Biochemist: How does a binder grip a helical surface whose small nonpolar patches lie among lysines and arginines? That is the problem posed by this ArsR family transcriptional regulator from Anaerolineae, and we have a minibinder to work with.

Target sequence: MTISKEEAKAISELMIAKRKEHVETAKAAQQLVKENNAIRRKLKKALKSGPHTIPQLAEETGMETVDVLWHIAAMEKYGAVIEVGMDEDEEYYTYSLAKGVKK

Starting binder: SEELKKELEQILEELDGLEEALKELLEEGFEDPEERYLAELQIIIIVIAKEIIEEILEYDPLSDEEKKEFIKDAREQIQFVRSFIREVLRGR

Folding the sequences together gives this model.
Amino acid sequence: MTISKEEAKAISELMIAKRKEHVETAKAAQQLVKENNAIRRKLKKALKSGPHTIPQLAEETGMETVDVLWHIAAMEKYGAVIEVGMDEDEEYYTYSLAKGVKK
Amino acid sequence: SEELKKELEQILEELDGLEEALKELLEEGFEDPEERYLAELQIIIIVIAKEIIEEILEYDPLSDEEKKEFIKDAREQIQFVRSFIREVLRGR
Repeated sequence: MTISKEEAKAISELMIAKRKEHVETAKAAQQLVKENNAIRRKLKKALKSGPHTIPQLAEETGMETVDVLWHIAAMEKYGAVIEVGMDEDEEYYTYSLAKGVKK
Repeated sequence: SEELKKELEQILEELDGLEEALKELLEEGFEDPEERYLAELQIIIIVIAKEIIEEILEYDPLSDEEKKEFIKDAREQIQFVRSFIREVLRGR
């Protein structure tokens, strides 16, 4: 459909403004992605030495246990981490990097 | 101007390539739903940018100053998307 130049200018200005709004949203989202990736890399680095409980991961990384639990649960859901046992004396599950997980 | 139109055509080709790369990443899947969300949002932003460029090339509705401002913003987005793709590929 052909439109006038004045209509095209108005449409262009509206699309430019809409795009700029989405760009700001994307910048905020990327910051969150970078923060999550940094945390998950710390957890993966700790798990390279072998299975850990959530409190052990929290101690080694300096993170709160609730934050560690959230990230480990997400990593397990998406296959980066698996539950491999339980330390009956500590009454906590142990987690390991999933076999075949690559960087 | 003719130089600005050539820059816009070049940006359009770059955005096409980035869109294809993001769609391939989406097909492979993401470990992090936040990464998936960002990838989908970047595709929306790219599609809008391509529509703006096509409007500019067809109707020439903007001044040269307005074209230069858009080109600057589009090039910044291209670098932003490339950084995101690089970060995702490094994690795989």

Structural biologist: The structures and effects on binding are all computed, not measured. Every substitution is in the binder, and each trial is compared with the current lead, initially the starting design.

Biochemist: Binder Y59 rests on target I3 and A8, while E66 pairs with target K9 near the like-charged E13. How do Y59S and E66Q affect recognition?

Structural biologist: Predicted recognition suffers badly, and no reliable binding arrangement emerges. Losing the ring's packing, the salt bridge or both could be responsible. We keep the starting design.

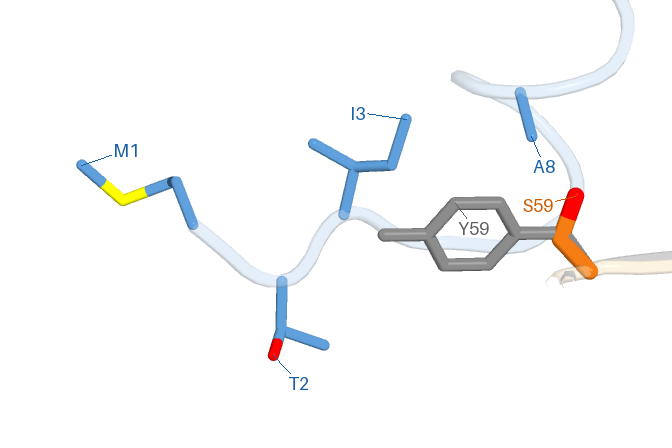
Y59S laid onto the earlier pose near target I3 and A8, with the old side chain gray, the new one orange and target residues blue. Here and below, any dashes link polar atoms that lie close in one sampled model; only those that persist from model to model count as bonds in the text.

Biochemist: Binder E51 grazes target M15, and E55 lies against A8 and M15. How would E51L with E55I change engagement?

Structural biologist: They strengthen predicted engagement and give us a new lead. L51 packs against target M15, while I55 keeps A8. Hydrocarbon probably suits this nonpolar patch better than carboxylates, though neither substitution can take sole credit.

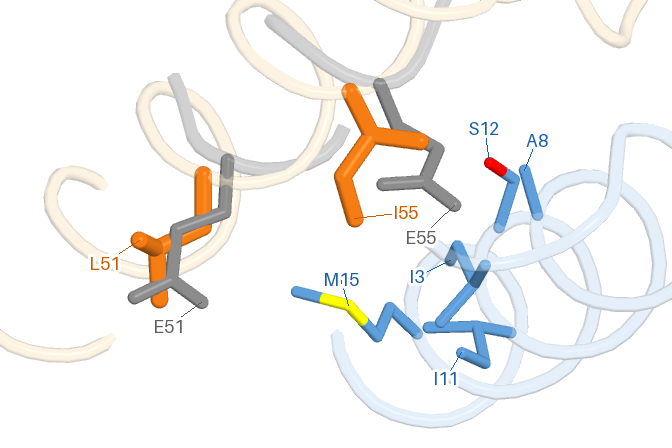
E51L and E55I beside target A8, I11 and M15.

Biochemist: Binder L41 contacts target H22, T25 and A26; I45 contacts R19, H22 and V23. Is binding preserved, improved or reduced by L41F with I45L?

Structural biologist: Preserved, in the prediction, so the lead stands. F41 keeps the same partners, while L45 loses target R19. This stretch seems to accept different hydrophobic shapes.

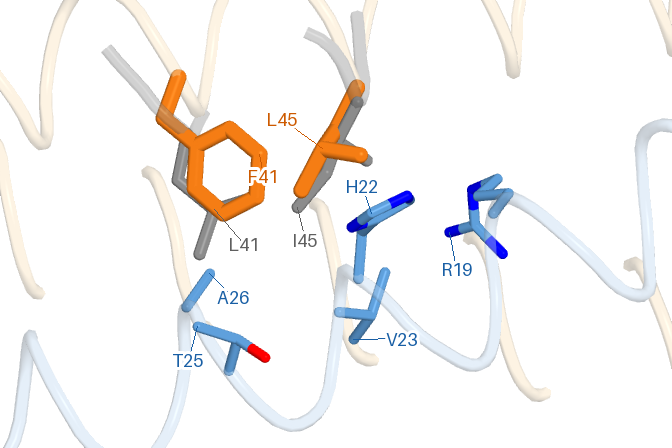
L41F and I45L near target R19, H22, V23, T25 and A26.

Biochemist: Binder L38 sits on target A26, A29 and Q30, next to L41's patch. Would one anticipate weaker binding from L38I with L41M?

Structural biologist: No, comparable binding is expected, and neither is kept. I38 trades target A26 for V33, and M41 loses H22. The packing apparently shifts without improving.

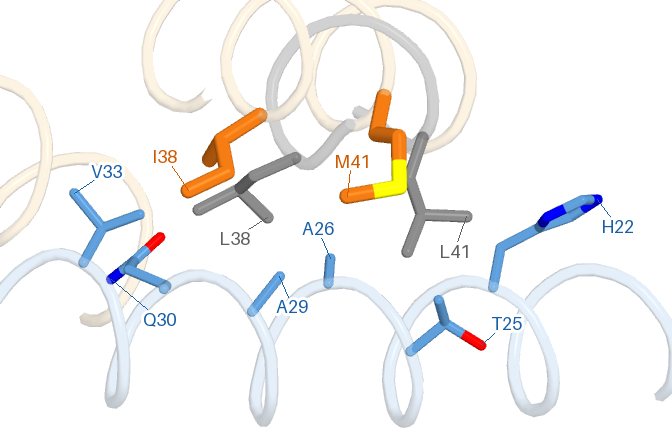
L38I and L41M along target H22, A26, A29 and V33.

Biochemist: Y59I replaces the ring on target I3 and A8. Good idea or bad?

Structural biologist: Neither, really. Predicted binding holds steady, as does the lead. I59 retains both partners and adds target K5, although binder I55 loses A8. An aromatic ring appears unnecessary here.

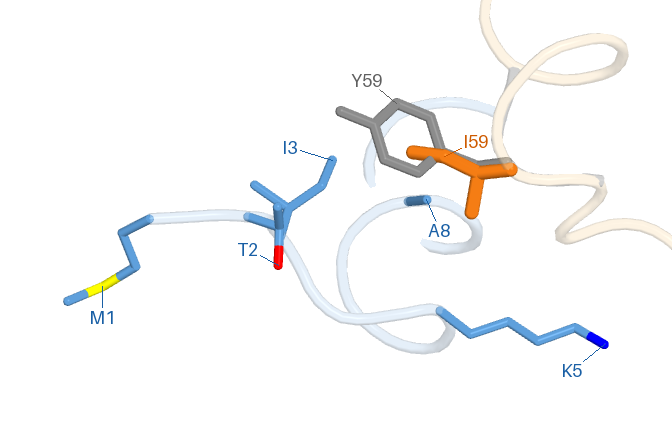
Y59I beside target I3, K5 and A8.

Biochemist: Binder A74 brushes target R19, and G91's backbone hydrogen-bonds to target K44. What do A74V and G91A do to recognition?

Structural biologist: It looks essentially the same in the model, so we keep neither. V74 still hardly reaches R19, and A91 has no lasting contact. The extra carbons seem to find little to cover.

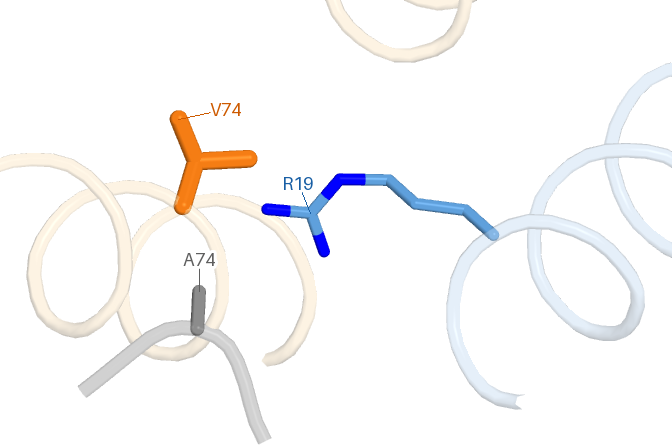
A74V near target R19.

Biochemist: Binder E31 forms a salt bridge with target K44. How would E31G, together with Y59H at the target's I3 and A8 patch, change engagement?

Structural biologist: Predicted engagement is unchanged, and the lead stays. H59 keeps both partners, while G31 only skims target R40 and Y78. That salt bridge looks dispensable, perhaps because water competes for exposed charges.

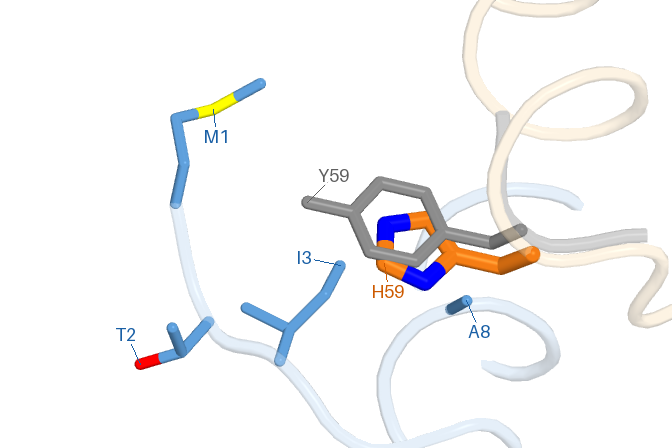
Y59H beside target I3 and A8.

Biochemist: Binder F30 lightly touches target Y78, and A49 packs against R19. Is binding preserved, improved or reduced by F30V with A49W?

Structural biologist: Sharply reduced, by prediction, with no trustworthy pose, so both are dropped. Tryptophan may overcrowd a space that fits alanine, but the loop substitution could also contribute.

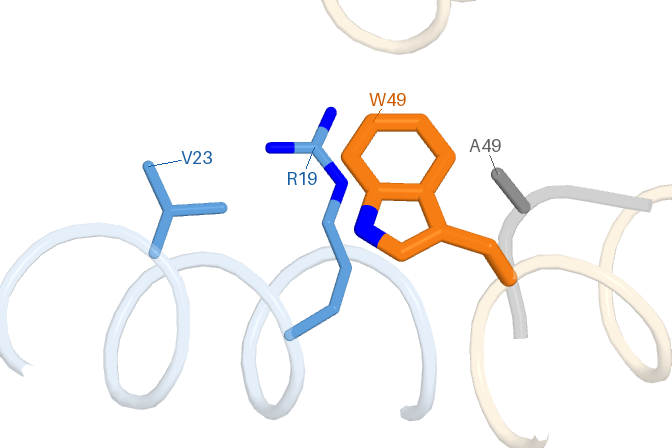
A49W near target R19 and V23.

Biochemist: Binder I48 lies on target M15 and R19, and R90 lies against the like-charged target R41. Should I48L with R90E bind less well?

Structural biologist: No, comparable binding is anticipated, and the lead remains. L48 keeps only R19. E90 finds no stable partner, and binder E87 loses its bridge to R41, so reversing the charge seems to buy no useful attraction.

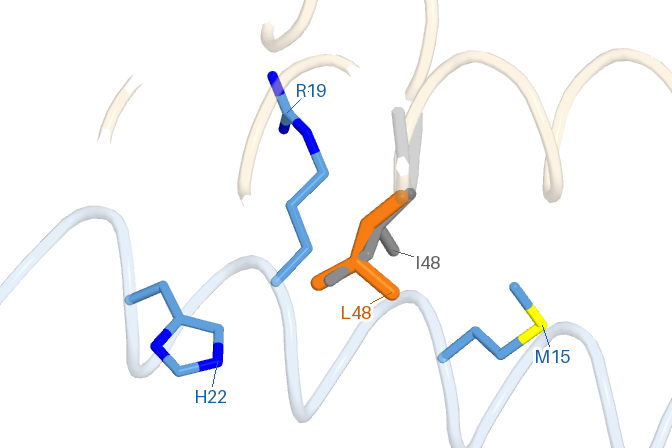
I48L near target M15, R19 and H22.

Biochemist: Binder D60 makes a backbone hydrogen bond with target K5. Is D60S a good idea?

Structural biologist: Neither good nor bad: predicted binding holds, and we leave it out. S60 scarcely meets K5, suggesting that the bond contributes little.

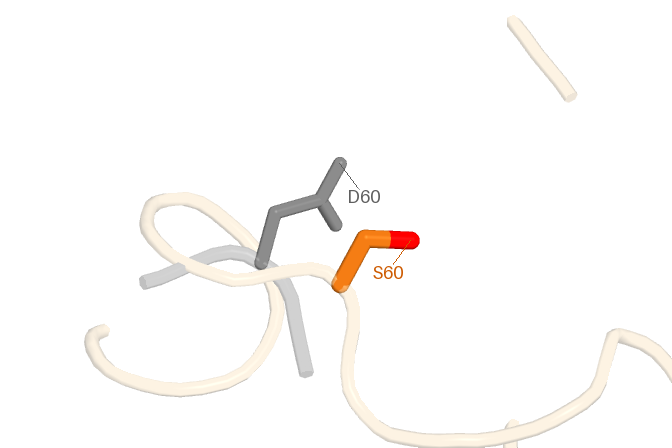
D60S, with no target residue close enough to be drawn.

Biochemist: Binder I55 touches target A8, and F80 covers A26, K27 and Q30. How do I55E and F80E affect recognition?

Structural biologist: Modelled recognition is essentially the same, so the lead stands. E55 contacts target A8 and M15, binder L51 loses M15, and E80 makes no persistent contact. Binder I52 and L62 gain packing on target R19 and S12, which might compensate, but the contacts don't fully explain this tolerance.

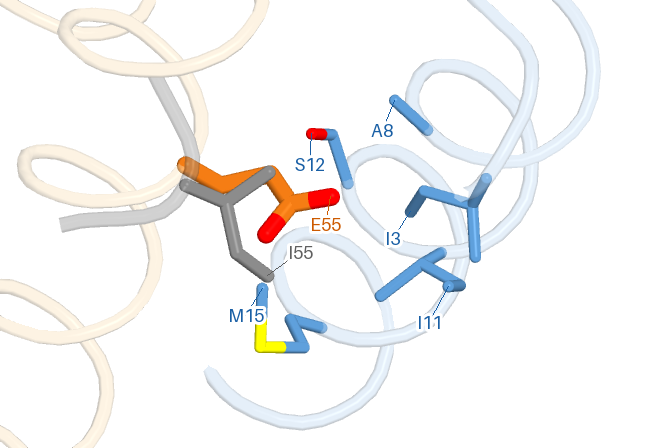
I55E beside target A8, S12 and M15.

Biochemist: Binder L51 packs against target M15. How would L51W change engagement?

Structural biologist: It leaves predicted engagement unchanged and is not adopted. W51 also rests on M15; the larger ring apparently finds nothing more to grip.

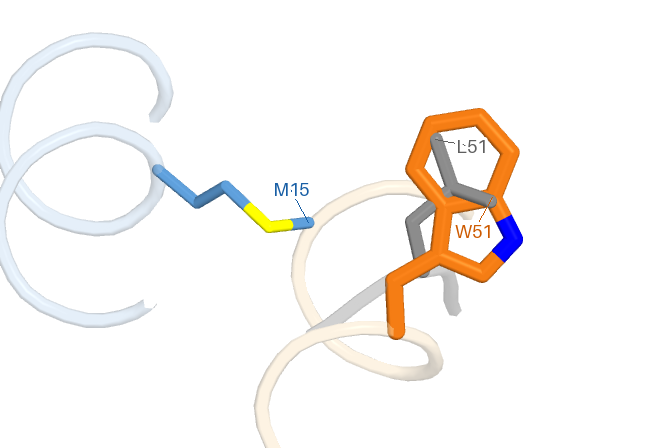
L51W beside target M15.

Biochemist: Is binding preserved, improved or reduced by I48L alone, at the contact with target M15 and R19?

Structural biologist: Preserved, the model says, and we retain isoleucine. L48 again holds R19 and releases M15, so that contact seems expendable.

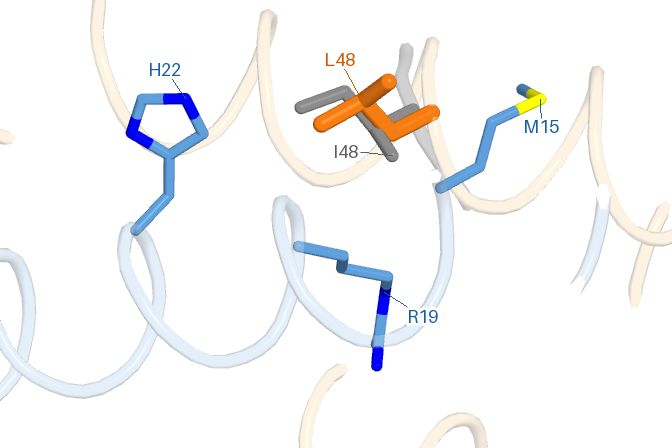
I48L near target M15, R19 and H22.

Biochemist: Would one anticipate weaker binding from E31W with L38N? Those positions supply the bridge to target K44 and packing on A26, A29 and Q30.

Structural biologist: No, similar binding is expected, and neither is carried forward. W31 lies against target Y78. N38 keeps A29 and Q30 and hydrogen-bonds to the latter, which may offset its smaller nonpolar surface.

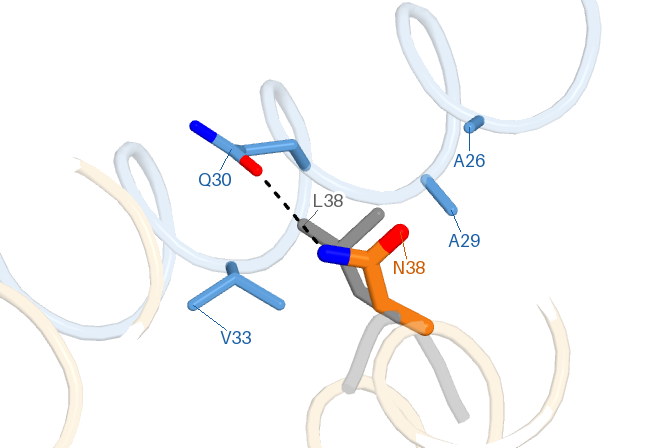
L38N near target A26, A29, Q30 and V33.

Biochemist: Binder D32 grazes target N36, R40 and Y78, and G91 has its backbone bond to K44. D32S with G91N: good idea or bad?

Structural biologist: Good idea. Predicted affinity rises, and both enter the current lead. S32 only brushes target R40. N91 keeps the K44 bond, packs on target N37 and hydrogen-bonds to R41, while binder E87 gains a bond to N37. This polar network plausibly helps, and alanine could not supply those side-chain bonds, but D32S may share the credit.

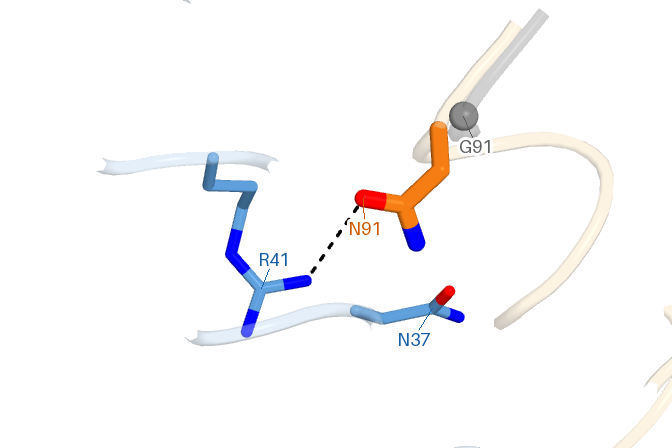
G91N beside target N37 and R41.

Biochemist: Binder E87 now hydrogen-bonds to target N37 and pairs with R41. What does E87L do to recognition?

Structural biologist: Predicted recognition is much the same, so the lead stays. L87 settles on target V33, and binder N91 loses its K44 bond. New nonpolar packing may balance the lost polar contacts.

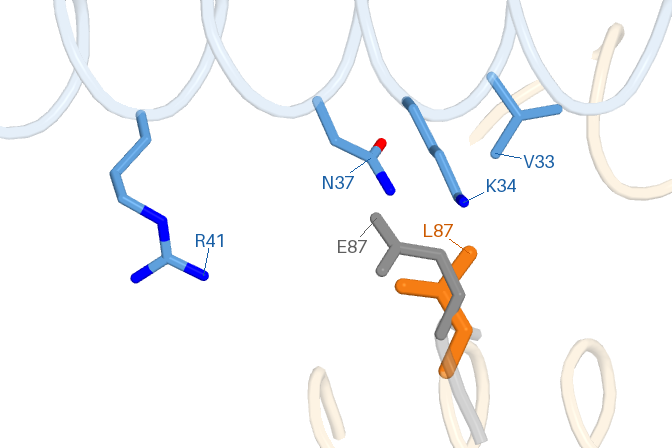
E87L among target V33, K34, N37 and R41.

Biochemist: Binder L51 rests on target M15, and P61 on A8 and K9. How would L51I with P61S change engagement?

Structural biologist: They leave it unchanged in the model, and neither is kept. I51 retains M15. S61 keeps A8 and exchanges K9 packing for a hydrogen bond to target S12, apparently an even trade.

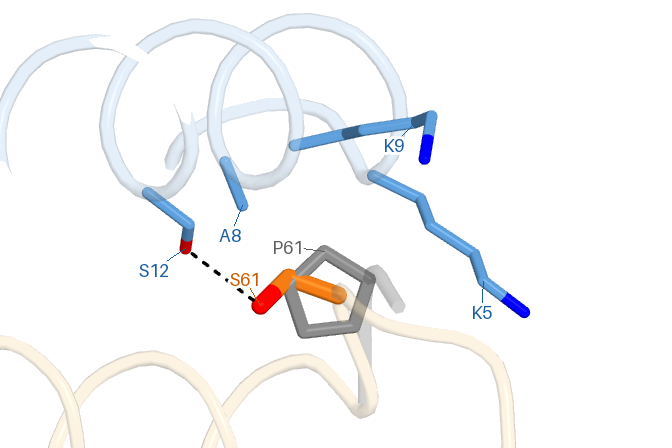
P61S near target A8, K9 and S12.

Biochemist: Is binding preserved, improved or reduced by E31L alone, replacing the salt-bridge partner of target K44?

Structural biologist: Improved, by prediction, so it joins the lead. L31 only skims target Y78, but binder S32 now packs on that ring and R90 on target R41. Leucine may help seat the loop. Removing the charge is an incomplete explanation, since glycine and tryptophan brought no gain, albeit with other substitutions and an earlier lead.

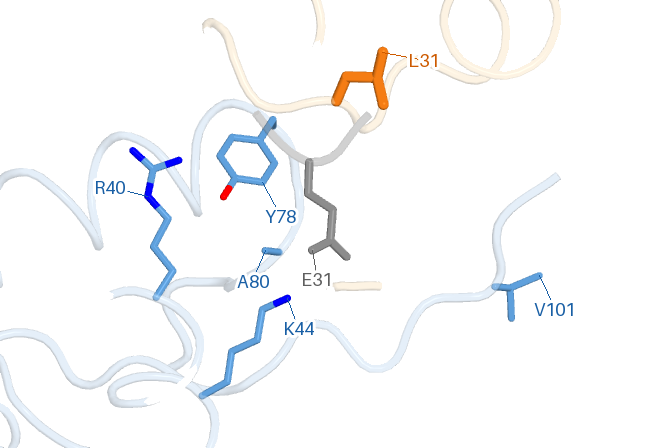
E31L near target R40, K44 and Y78.

Biochemist: Binder F30 makes only slight contact with target Y78. Would one expect F30Q to bind less well?

Structural biologist: No, comparable binding is predicted, and the lead is unchanged. Q30 of the binder packs against target G79. The phenyl ring seems dispensable, which points toward A49W in the earlier collapse without proving it.

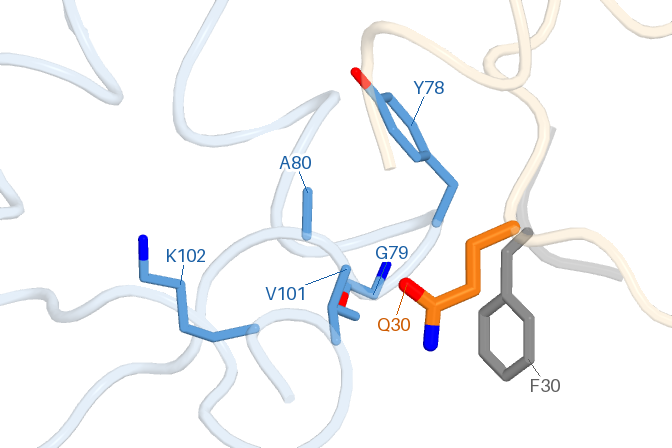
F30Q near target Y78 and G79.

Biochemist: Which design comes out best overall?

Structural biologist: The one carrying E31L, D32S, E51L, E55I and G91N. It has a confidently modelled interface and is predicted to bind far better than the start.

Final binder: SEELKKELEQILEELDGLEEALKELLEEGFLSPEERYLAELQIIIIVIAKLIIEIILEYDPLSDEEKKEFIKDAREQIQFVRSFIREVLRNR

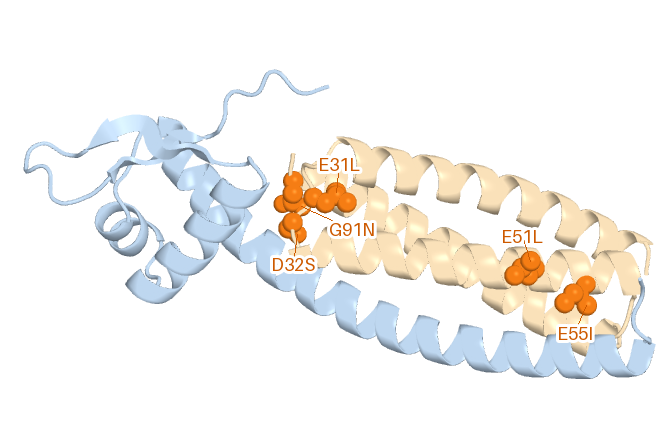
The final complex, with the target pale blue, the binder pale orange and side chains that differ from the start as orange spheres.

Biochemist: So what does this target want from a binder?

Structural biologist: The predictions favor a largely hydrophobic stripe at binder positions 38, 41, 45, 48, 51, 52, 55 and 59, following the target from Q30 past R19 and M15 to I3. Moderate aliphatic side chains generally suffice, and larger rings at 41 or 51 add nothing evident. Position 59 accepts tyrosine, isoleucine or histidine.

Toward the other end, they favor leucine at binder 31 and serine at 32 near target Y78, together with asparagine at 91 against target N37 and R41. Several salt bridges look replaceable, so simply matching the target's positive charge is a poor guide.

They argue against shrinking binder 59 to serine while neutralizing E66, and against tryptophan at 49 combined with valine at 30. The cautious choice is to keep substantial packing at 59, an acid at 66 facing target K9, and a small residue at 49 beside target R19.